# Fitting an antibody Fv to Transmembrane and TPR repeat-containing protein 2

The surface this Fv covers on Transmembrane and TPR repeat-containing protein 2 is mostly helical, with exposed hydrophobic side chains set among charged and polar ones, and loops alongside. All structures and outcomes here are computed predictions, and none has been measured in an experiment.

Target sequence: MPMLLLAIFVARLEDLKAFSPYPAALMNLGAILHLNGRLQKAEANYLRALQLKPDDIITQSNLRKLWNIMEKQGLKTSKT

Starting Fv: VH: QVQLTESGPGLVAPSQSLSITCTVSGFSRPSLGDHWVRQPPGKGLEWLVVIWDDDDKNYNSALKSRLSISKDNSKSQVFLKMNSLQTDDTAMYYCAREYYMDYWGQGTTLTVSS VL: DIELTQSPATLSVTPGDSVSLSCRASQSVHFAVHWYQQKSHESPRLLIKYASSLESGIPSRFSGSGSGTDFTLSINSVETEDFGMYFCQQTRSTPWTFGGGTKLEIK

A model of the two together, with the target as the first chain:
């Protein structure tokens, strides 16, 4: 009984890790930085998220909108 | 299977306008972005313009005054118009789809000649 | 406009050789570089996205690396179907420029 419950709990933790929050965490941090006007730092986080998950539609859309704002403000590409 | 097919006039005189249509089949979701890219004979690729899913657009700034892009989602078509054609506009014209162009048409040749 | 300089312009190799193709940006584009293959009389085909992410269905002998201004496409043990043109593209800043290309040809 207790060992079966522990095994189920561990399997659920492994499932959460298998869906890695790291690209989502980078995208979410980028969005927070974006809303707070930290545009170049937001860009860096979105780009790292896309390098890990290149097909993330939400991150791609957020980055495009960020780049349009940066172009209107005359902001350069962030440093590597 | 996704297929993009360009259709256009083939031969056009200088100073006239180009209209090219990209027809898309087999794509089961809304497009995130649709691009036009050209390639002069024996030369490299030149990005022209994109239309996004929210109808926002980005242009190659050197050509912006001569370009327009539109789409008709009900027909799965994307349209390129280019004015004031010159002989150096002679190229293969491609449509491509998404953020990093993972879908390309076969291309259609435009020749601008007097 | 961000210029992308590809070198060499031509690579002549024998099948089985390993090669590296260079793409250099005139200013930082972070990871926003993609690589395409174009065989004679064909449309371009996406190989690598965001500098290092292999596109689905592309053989694992292709790999990409780099960030900022310097990017490399590597082909480990070139096969006969790999001969053709290779282009890099940046998507950080409009216009979304392509490099001038590297021709991979049989020696």
């Amino acid at each position: 009984m207790p060992m079966l419950l522990l095994a189920i709990f561990v399997a659920r933790l492994e499932d959460l890790k298998a869906f890695s929050p790291y690209p989502a965490a980078l995208m979410n941090l980028g969005a927070i930085l974006h809303l707070n006007g930290r545009l170049q730092k937001a860009e860096a986080n979105y780009l790292r998220a896309l390098q890990l998950k290149p097909d993330d539609i939400i991150t791609q859309s957020n980055l495009r909108k960020l780049w349009n704002i940066m172009e209107k403000q005359g902001l350069k590409t962030s440093k590597t | 299977q996704v297929q993009l097919t360009e259709s256009g006039p083939g031969l056009v005189a200088p100073s006239q306008s180009l209209s090219i249509t990209c027809t898309v089949s087999g794509f089961s979701r809304p497009s995130l972005g649709d691009h036009w890219v050209r390639q002069p004979p024996g030369k490299g690729l030149e990005w022209l313009v994109v239309i996004w899913d929210d109808d926002d657009k980005n242009y190659n700034s050197a050509l912006k005054s001569r370009l327009s892009i539109s789409k008709d989602n009900s027909k799965s078509q994307v349209f390129l118009k280019m004015n004031s054609l010159q002989t150096d506009d002679t190229a293969m014209y491609y449509c491509a789809r998404e953020y990093y162009m993972d879908y390309w048409g076969q291309g259609t040749t435009l020749t601008v000649s007097s | 406009d961000i210029e992308l300089t590809q070198s060499p312009a031509t690579l002549s190799v024998t099948p089985g050789d390993s090669v590296s193709l260079s793409c250099r940006a005139s200013q930082s584009v972070h990871f926003a570089v993609h690589w395409y293959q174009q065989k004679s009389h064909e449309s371009p085909r996406l190989l690598i996205k965001y500098a290092s992410s292999l596109e689905s269905g592309i053989p694992s002998r292709f790999s990409g690396s780099g960030s900022g201004t310097d990017f490399t496409l590597s082909i480990n043990s070139v096969e006969t179907e790999d001969f053709g043109m290779y282009f890099c593209q940046q998507t950080r800043s409009t216009p979304w420029t392509f490099g001038g290309g590297t021709k991979l040809e049989i020696k």

Numbering runs sequentially along each chain. Binder residues carry the prefix VH or VL, and unprefixed residues belong to the target.

At the start, VH gathers around R64, with VH W52 and VH Y99 against it and VH D53, VH D54 and VH D56 pairing with its charge. VL spreads over L47, L50, Q51, P54 and W67 and reaches E43, E71 and T77. Each trial makes one swap in the parent, the best design so far, and is judged against it.

## Trial 1: VL position 93

Swapping S to T at position 93, in CDR-L3, makes no appreciable predicted difference. Serine only grazes E71, and threonine does the same. The extra methyl group seems to find little to do here, and the parent keeps its serine.

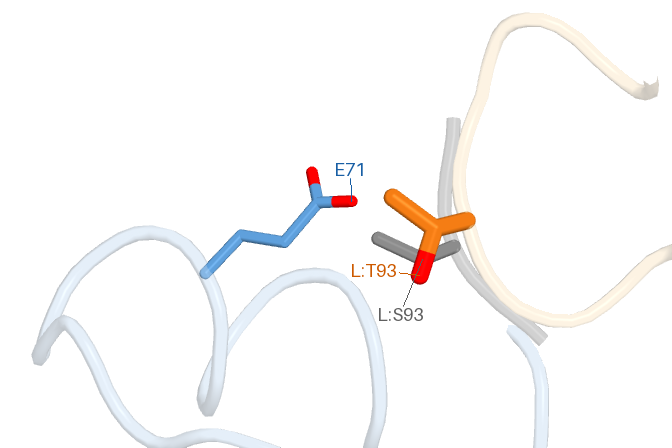
VL S to T at position 93 beside E71, with the old side chain gray, the new one orange and target residues blue. Each close-up shows one of several predicted models, with close polar atoms joined by dashes; a bond that most other predictions lack is treated as absent in the text.

## Trial 2: VH position 99

Y to I at position 99, in CDR-H3, brings a predicted gain and becomes the parent. Tyrosine lies against Q60 and R64 and hydrogen bonds to R64, whereas isoleucine sits against Q60 and S61.

The surroundings adjust too. VH D56 forms a salt bridge with K72, VH N58 hydrogen bonds to N68, and VH Y100 settles on Q60. Meanwhile VH D54 loses its bridge to R64, and VL K49 and VL Y50 come off P54. The smaller, branched side chain may let VH seat better on the helix.

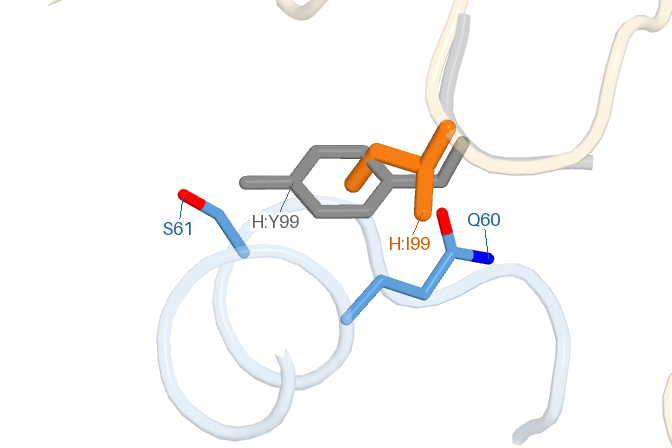
VH Y to I at position 99 with Q60 and S61, the old binder overlaid on the new pose.

## Trial 3: VL position 31

In CDR-L1, F to L at position 31 gives a large predicted loss. The phenyl ring spans L47, L50 and Q51, while leucine misses L50. Contacts of VH I99 with S61, VL Y50 with Q60 and VL W96 with R64 also go.

VH D54 regains R64, VL K49 returns to P54 and VH Y100 hydrogen bonds to the P54 backbone, but these do not compensate. The patch probably needs the breadth of a ring, and phenylalanine stays.

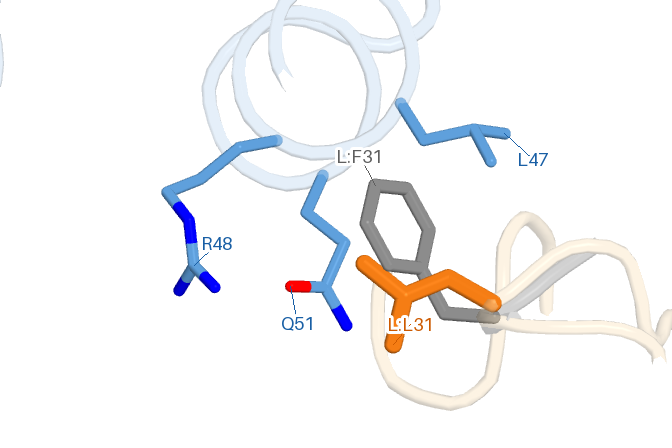
VL F to L at position 31 with L47, R48 and Q51, the old binder overlaid on the new pose.

## Trial 4: VH position 32

The prediction is essentially unchanged by L to I at position 32, in CDR-H1. Both isomers rest on I57, so this hydrophobic contact appears indifferent to where the side chain branches. The parent retains leucine.

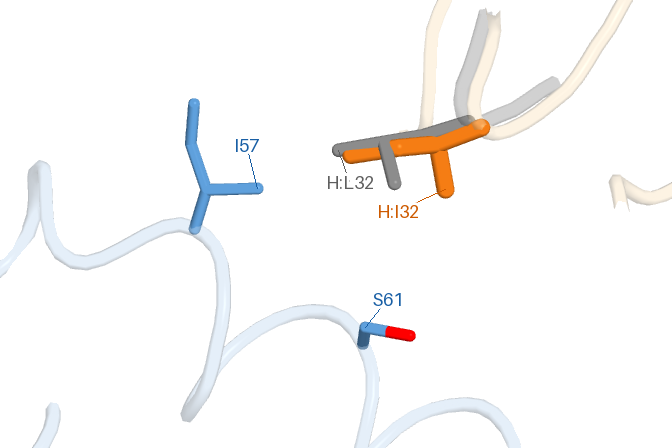
VH L to I at position 32, near I57 and S61.

## Trial 5: VL position 31

F to T at position 31 comes out as a predicted loss. Short, polar threonine keeps Q51 but reaches neither L47 nor L50, which likely leaves those leucines poorly covered.

Elsewhere, VH R29 picks up I57, VH D54 bridges to R64 and VH Y100 bonds to the P54 backbone, while VH D56 lets go of K72, VH I99 of S61 and VL Y50 of Q60. The swap is dropped.

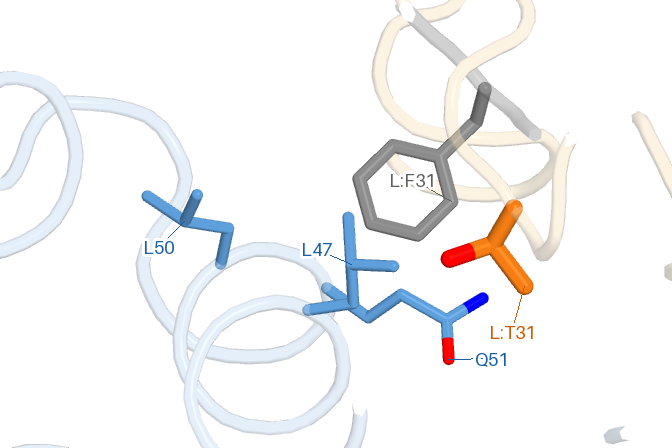
VL F to T at position 31, facing L47, L50 and Q51.

## Trial 6: VL position 92

A predicted gain follows from R to V at position 92, in CDR-L3, and valine is carried forward. The arginine forms a salt bridge with E43 in the starting design, but in the current parent it only leans on W67. Valine keeps W67 and adds T77. A compact hydrophobic group plausibly serves this spot as well as a long charged one that has no partner.

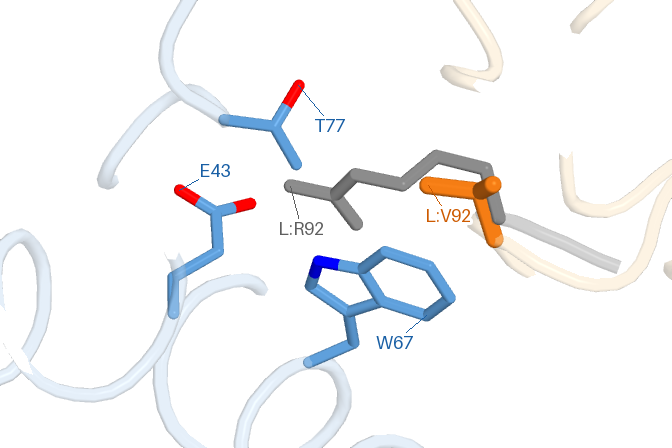
VL R to V at position 92, among E43, W67 and T77.

## Trial 7: VH position 99

With I to F at position 99, the result is a large predicted loss. Phenylalanine holds Q60 but gives up S61, and although VL Y50 gains a hydrogen bond to Q60, VL H30 slips off W67. Both tyrosine and phenylalanine fare worse than isoleucine here, suggesting that the site suits a branched aliphatic shape better than a ring. Isoleucine remains.

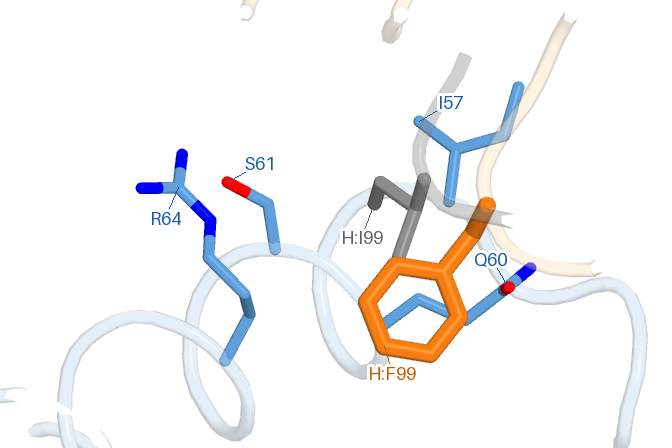
VH I to F at position 99, with I57, Q60, S61 and R64.

## Trial 8: VL position 91

T to I at position 91, in CDR-L3, produces a large predicted loss and is set aside. Either residue merely brushes W67, and the one other change is that VL H30 loses W67. The contacts hardly account for so much damage. Threonine's small size or its hydroxyl may help shape the loops.

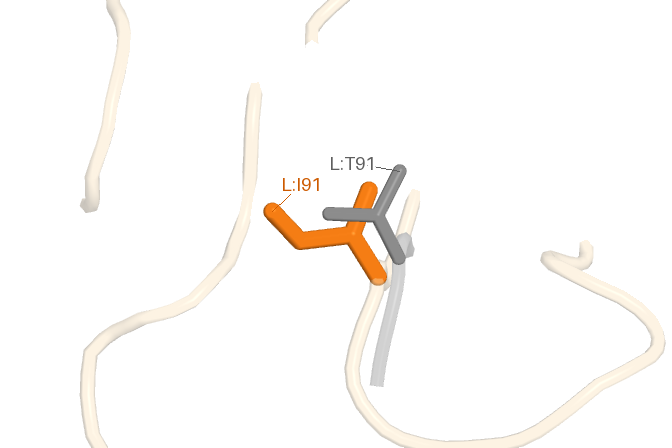
VL T to I at position 91, with no target residue near enough to be drawn.

## Trial 9: VL position 31

Made in the parent that now carries VL V92, F to L at position 31 is a predicted loss. This time leucine retains only Q51, leaving both L47 and L50. Hydrophobicity alone seems insufficient without the ring's reach, so the parent is unchanged.

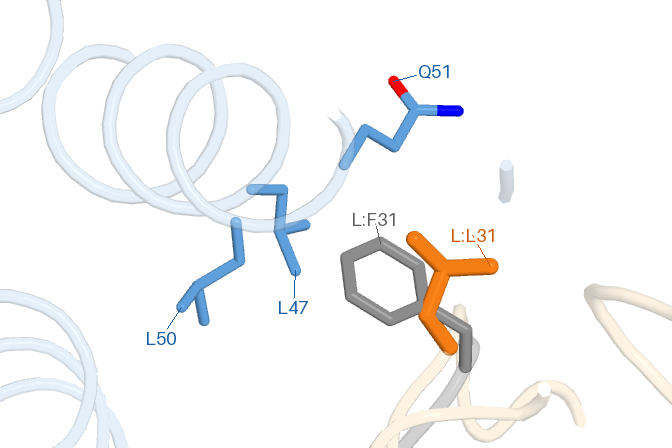
VL F to L at position 31, opposite L47, L50 and Q51.

## Trial 10: VL position 30

Swapping H to W at position 30, in CDR-L1, leads to a large predicted loss. Histidine hydrogen bonds to E43, T77 and the S78 backbone while nestling against L47, W67, T77 and S78. Tryptophan presses on E43, L47 and S78 and bonds to the T77 backbone, but the original hydrogen bonds are gone.

Imidazole has two nitrogens on a small ring, an arrangement the bulkier indole probably cannot imitate. Histidine is kept.

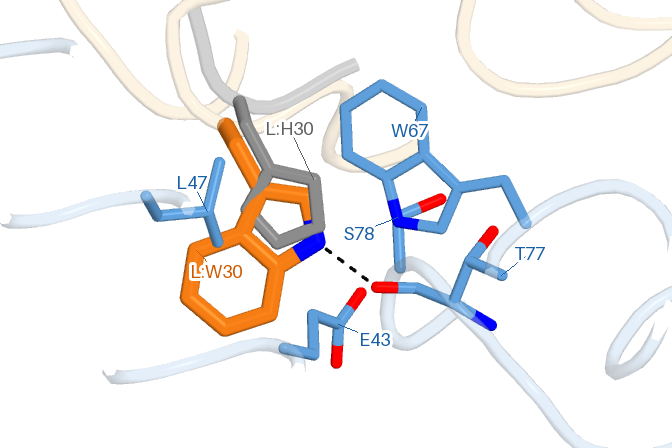
VL H to W at position 30, with E43, L47, W67, T77 and S78.

## Trial 11: VL position 96

W to R at position 96, in CDR-L3, yields a predicted gain, making this the new parent. Tryptophan has no persistent target contact in the outgoing parent, and arginine only skims R64. VH R29 gains I57 and VH D54 recovers its salt bridge to R64, while VH I99 loses S61 and VL S93 loses a hydrogen bond to E71.

An arginine beside an arginine offers no obvious benefit. Position 96 usually lies where VL meets VH, so the effect may be indirect.

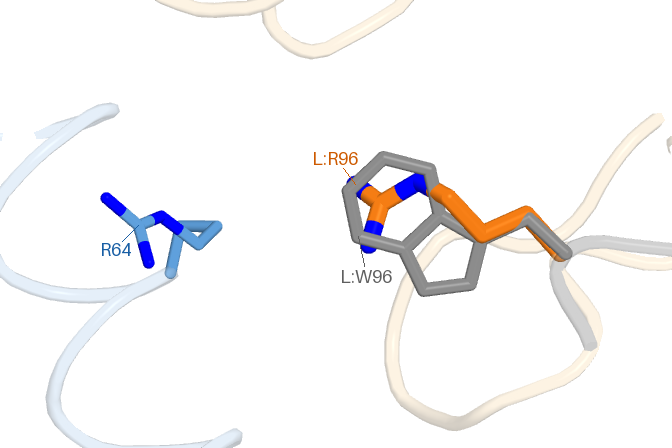
VL W to R at position 96, near R64.

## Trial 12: VL position 91

With VL R96 in place, T to I at position 91 registers a large predicted loss. Contact with W67 is marginal before and after. VL V92 picks up T77, but VH R29 leaves I57 and VH I99 leaves R64. Changes that far away fit a structural role for the threonine without proving one, and it stays.

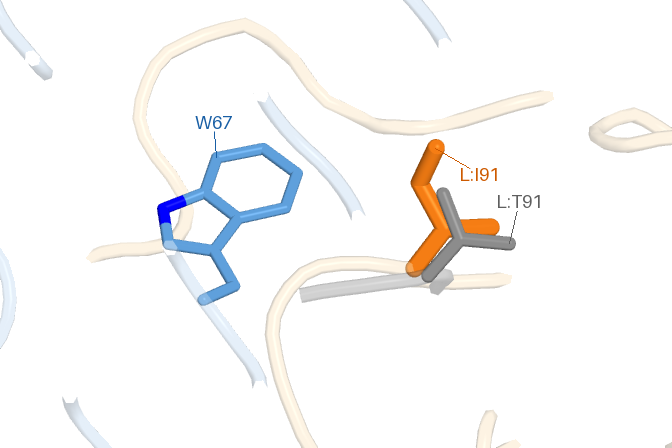
VL T to I at position 91, beside W67.

## Trial 13: VL position 30

For H to F at position 30, the outcome is a large predicted loss. The variant cannot be placed on the target with any confidence, so its contacts are unknown. Phenylalanine has no polar atoms with which to reproduce the histidine's hydrogen bonds to E43, T77 and S78. Taken with tryptophan, this suggests that aromatic character is not enough, and histidine remains.

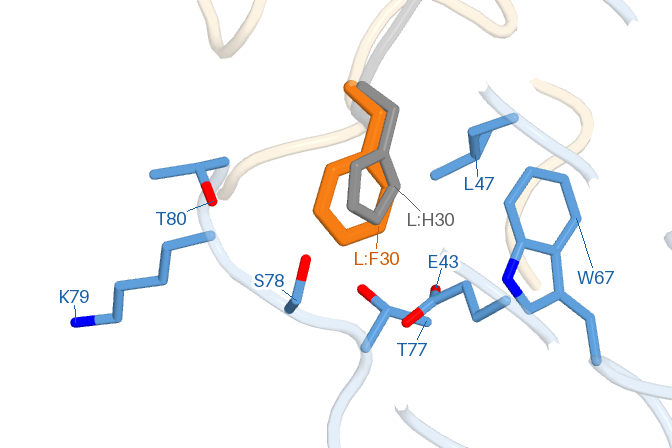
VL H to F at position 30, overlaid on the earlier design's pose, with target residues including E43, L47, T77 and S78.

## Trial 14: VL position 92

The reverse swap, V to R at position 92, leaves the prediction about level. Arginine keeps the W67 contact and now forms a salt bridge with E43, while VL H30 gains T80. Valine's earlier advantage thus seems to depend on context, perhaps on whether arginine finds its partner. The parent continues with valine.

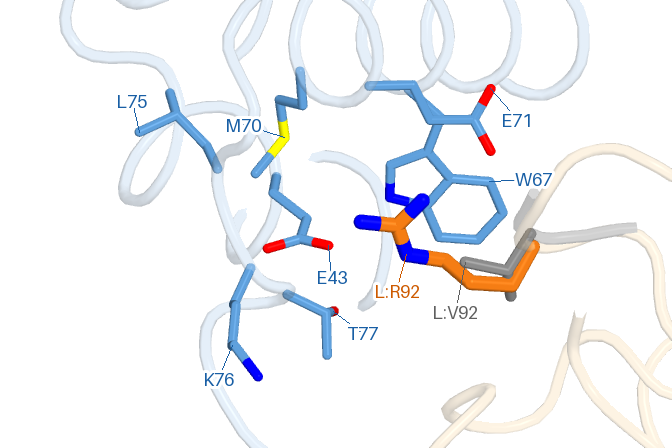
VL V to R at position 92, with neighbors including E43, W67, E71 and T77.

## Trial 15: VL position 49

In the framework, K to T at position 49 incurs a large predicted loss. Lysine forms a salt bridge with D55, whereas threonine makes no lasting contact with the target. The pose shifts, and VH R29 parts from I57 and VH I99 from R64. Lysine's length and charge apparently help hold the Fv in register, so it is retained.

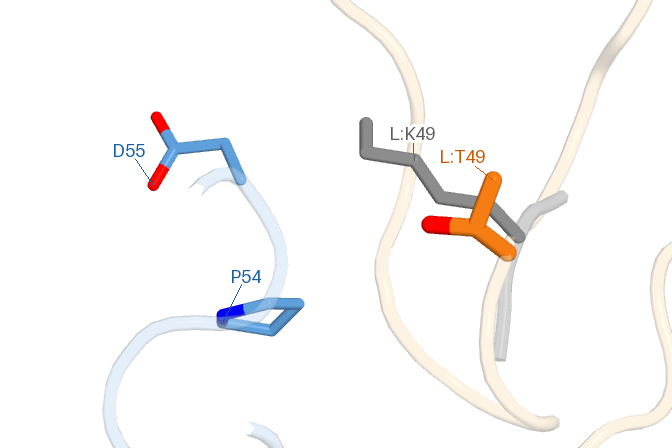
VL K to T at position 49, by P54 and D55.

## Trial 16: VL position 94

T to R at position 94, in CDR-L3, ends in a predicted loss. Threonine hydrogen bonds to E71 through both its side chain and its backbone. Arginine replaces those bonds with packing and a salt bridge to E71, and VL H30 gains K79. A flexible ion pair may be worth less than short, well-aimed hydrogen bonds, and threonine stays.

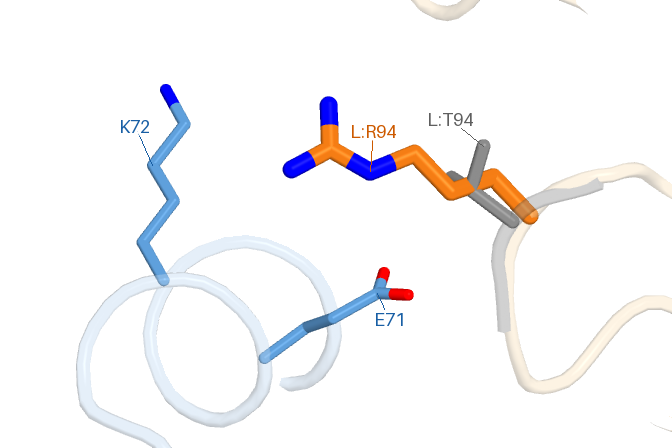
VL T to R at position 94, with E71 and K72.

## Trial 17: VL position 50

Y to F at position 50, in CDR-L2, results in a predicted loss. Both rings lie on L50 and Q60, so the differences are elsewhere. VH I99 gains S61 and VL V92 gains T77, but VH R29 loses I57, VH Y100 its hydrogen bond to Q60, and VL K49 its bridge to D55. The hydroxyl may help organize this region indirectly, and the parent keeps tyrosine.

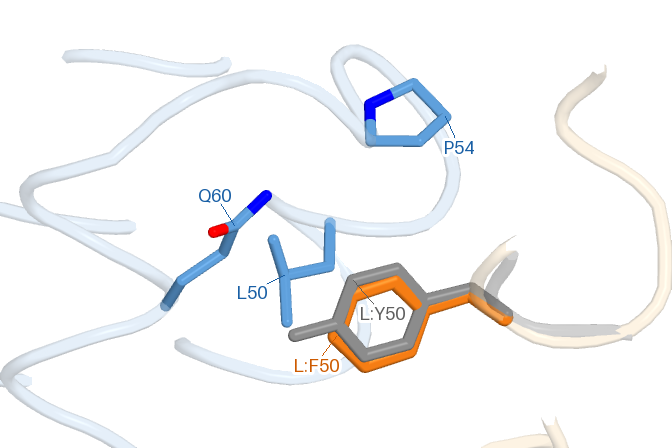
VL Y to F at position 50, with L50, P54 and Q60.

## The final design

The best design is the parent from trial 11, carrying VH I99, VL V92 and VL R96. Together they make a large predicted gain over the start, with a confidently modelled interface.

Final Fv: VH: QVQLTESGPGLVAPSQSLSITCTVSGFSRPSLGDHWVRQPPGKGLEWLVVIWDDDDKNYNSALKSRLSISKDNSKSQVFLKMNSLQTDDTAMYYCAREIYMDYWGQGTTLTVSS VL: DIELTQSPATLSVTPGDSVSLSCRASQSVHFAVHWYQQKSHESPRLLIKYASSLESGIPSRFSGSGSGTDFTLSINSVETEDFGMYFCQQTVSTPRTFGGGTKLEIK

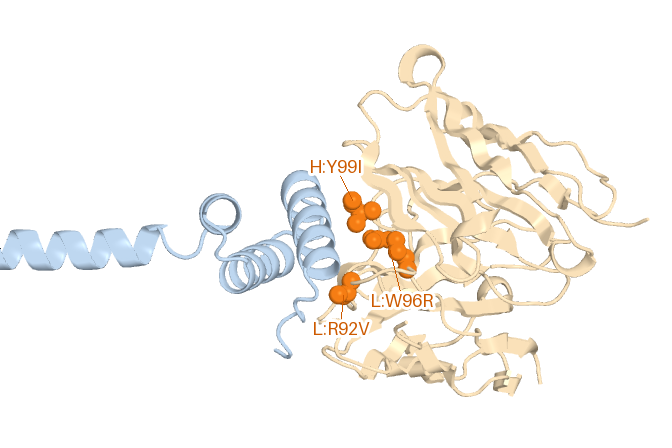
The final complex, with the target pale blue, the binder pale orange and side chains that differ from the start as orange spheres.

## What this target wants

On the VL side, the predictions favor a small polar ring, VL H30, between E43 and the T77–S78 loop, and a broad hydrophobic ring, VL F31, across L47, L50 and Q51. They also favor a long positive side chain, VL K49, for D55, a hydroxyl-bearing ring at VL Y50, and short, hydrogen-bonding VL T94 for E71. W67 accepts valine or arginine at VL 92. Threonine at VL 91 and arginine at VL 96 are preferred for reasons the contacts leave unclear.

On the VH side, they favor branched aliphatic VH I99 against Q60 and R64, and either leucine or isoleucine at VH 32 against I57. VH W52, VH D53 and VH D54 surround R64, and VH D56 pairs with K72, though no swap tests these.

The changes to avoid, by the same predictions, are tyrosine or phenylalanine at VH 99, larger hydrophobic rings at VL 30, smaller side chains at VL 31, isoleucine at VL 91, and removing the charge of VL K49 or the hydroxyl of VL Y50. A new salt bridge is no guarantee either: those made from VL 92 and VL 94 bring no predicted gain.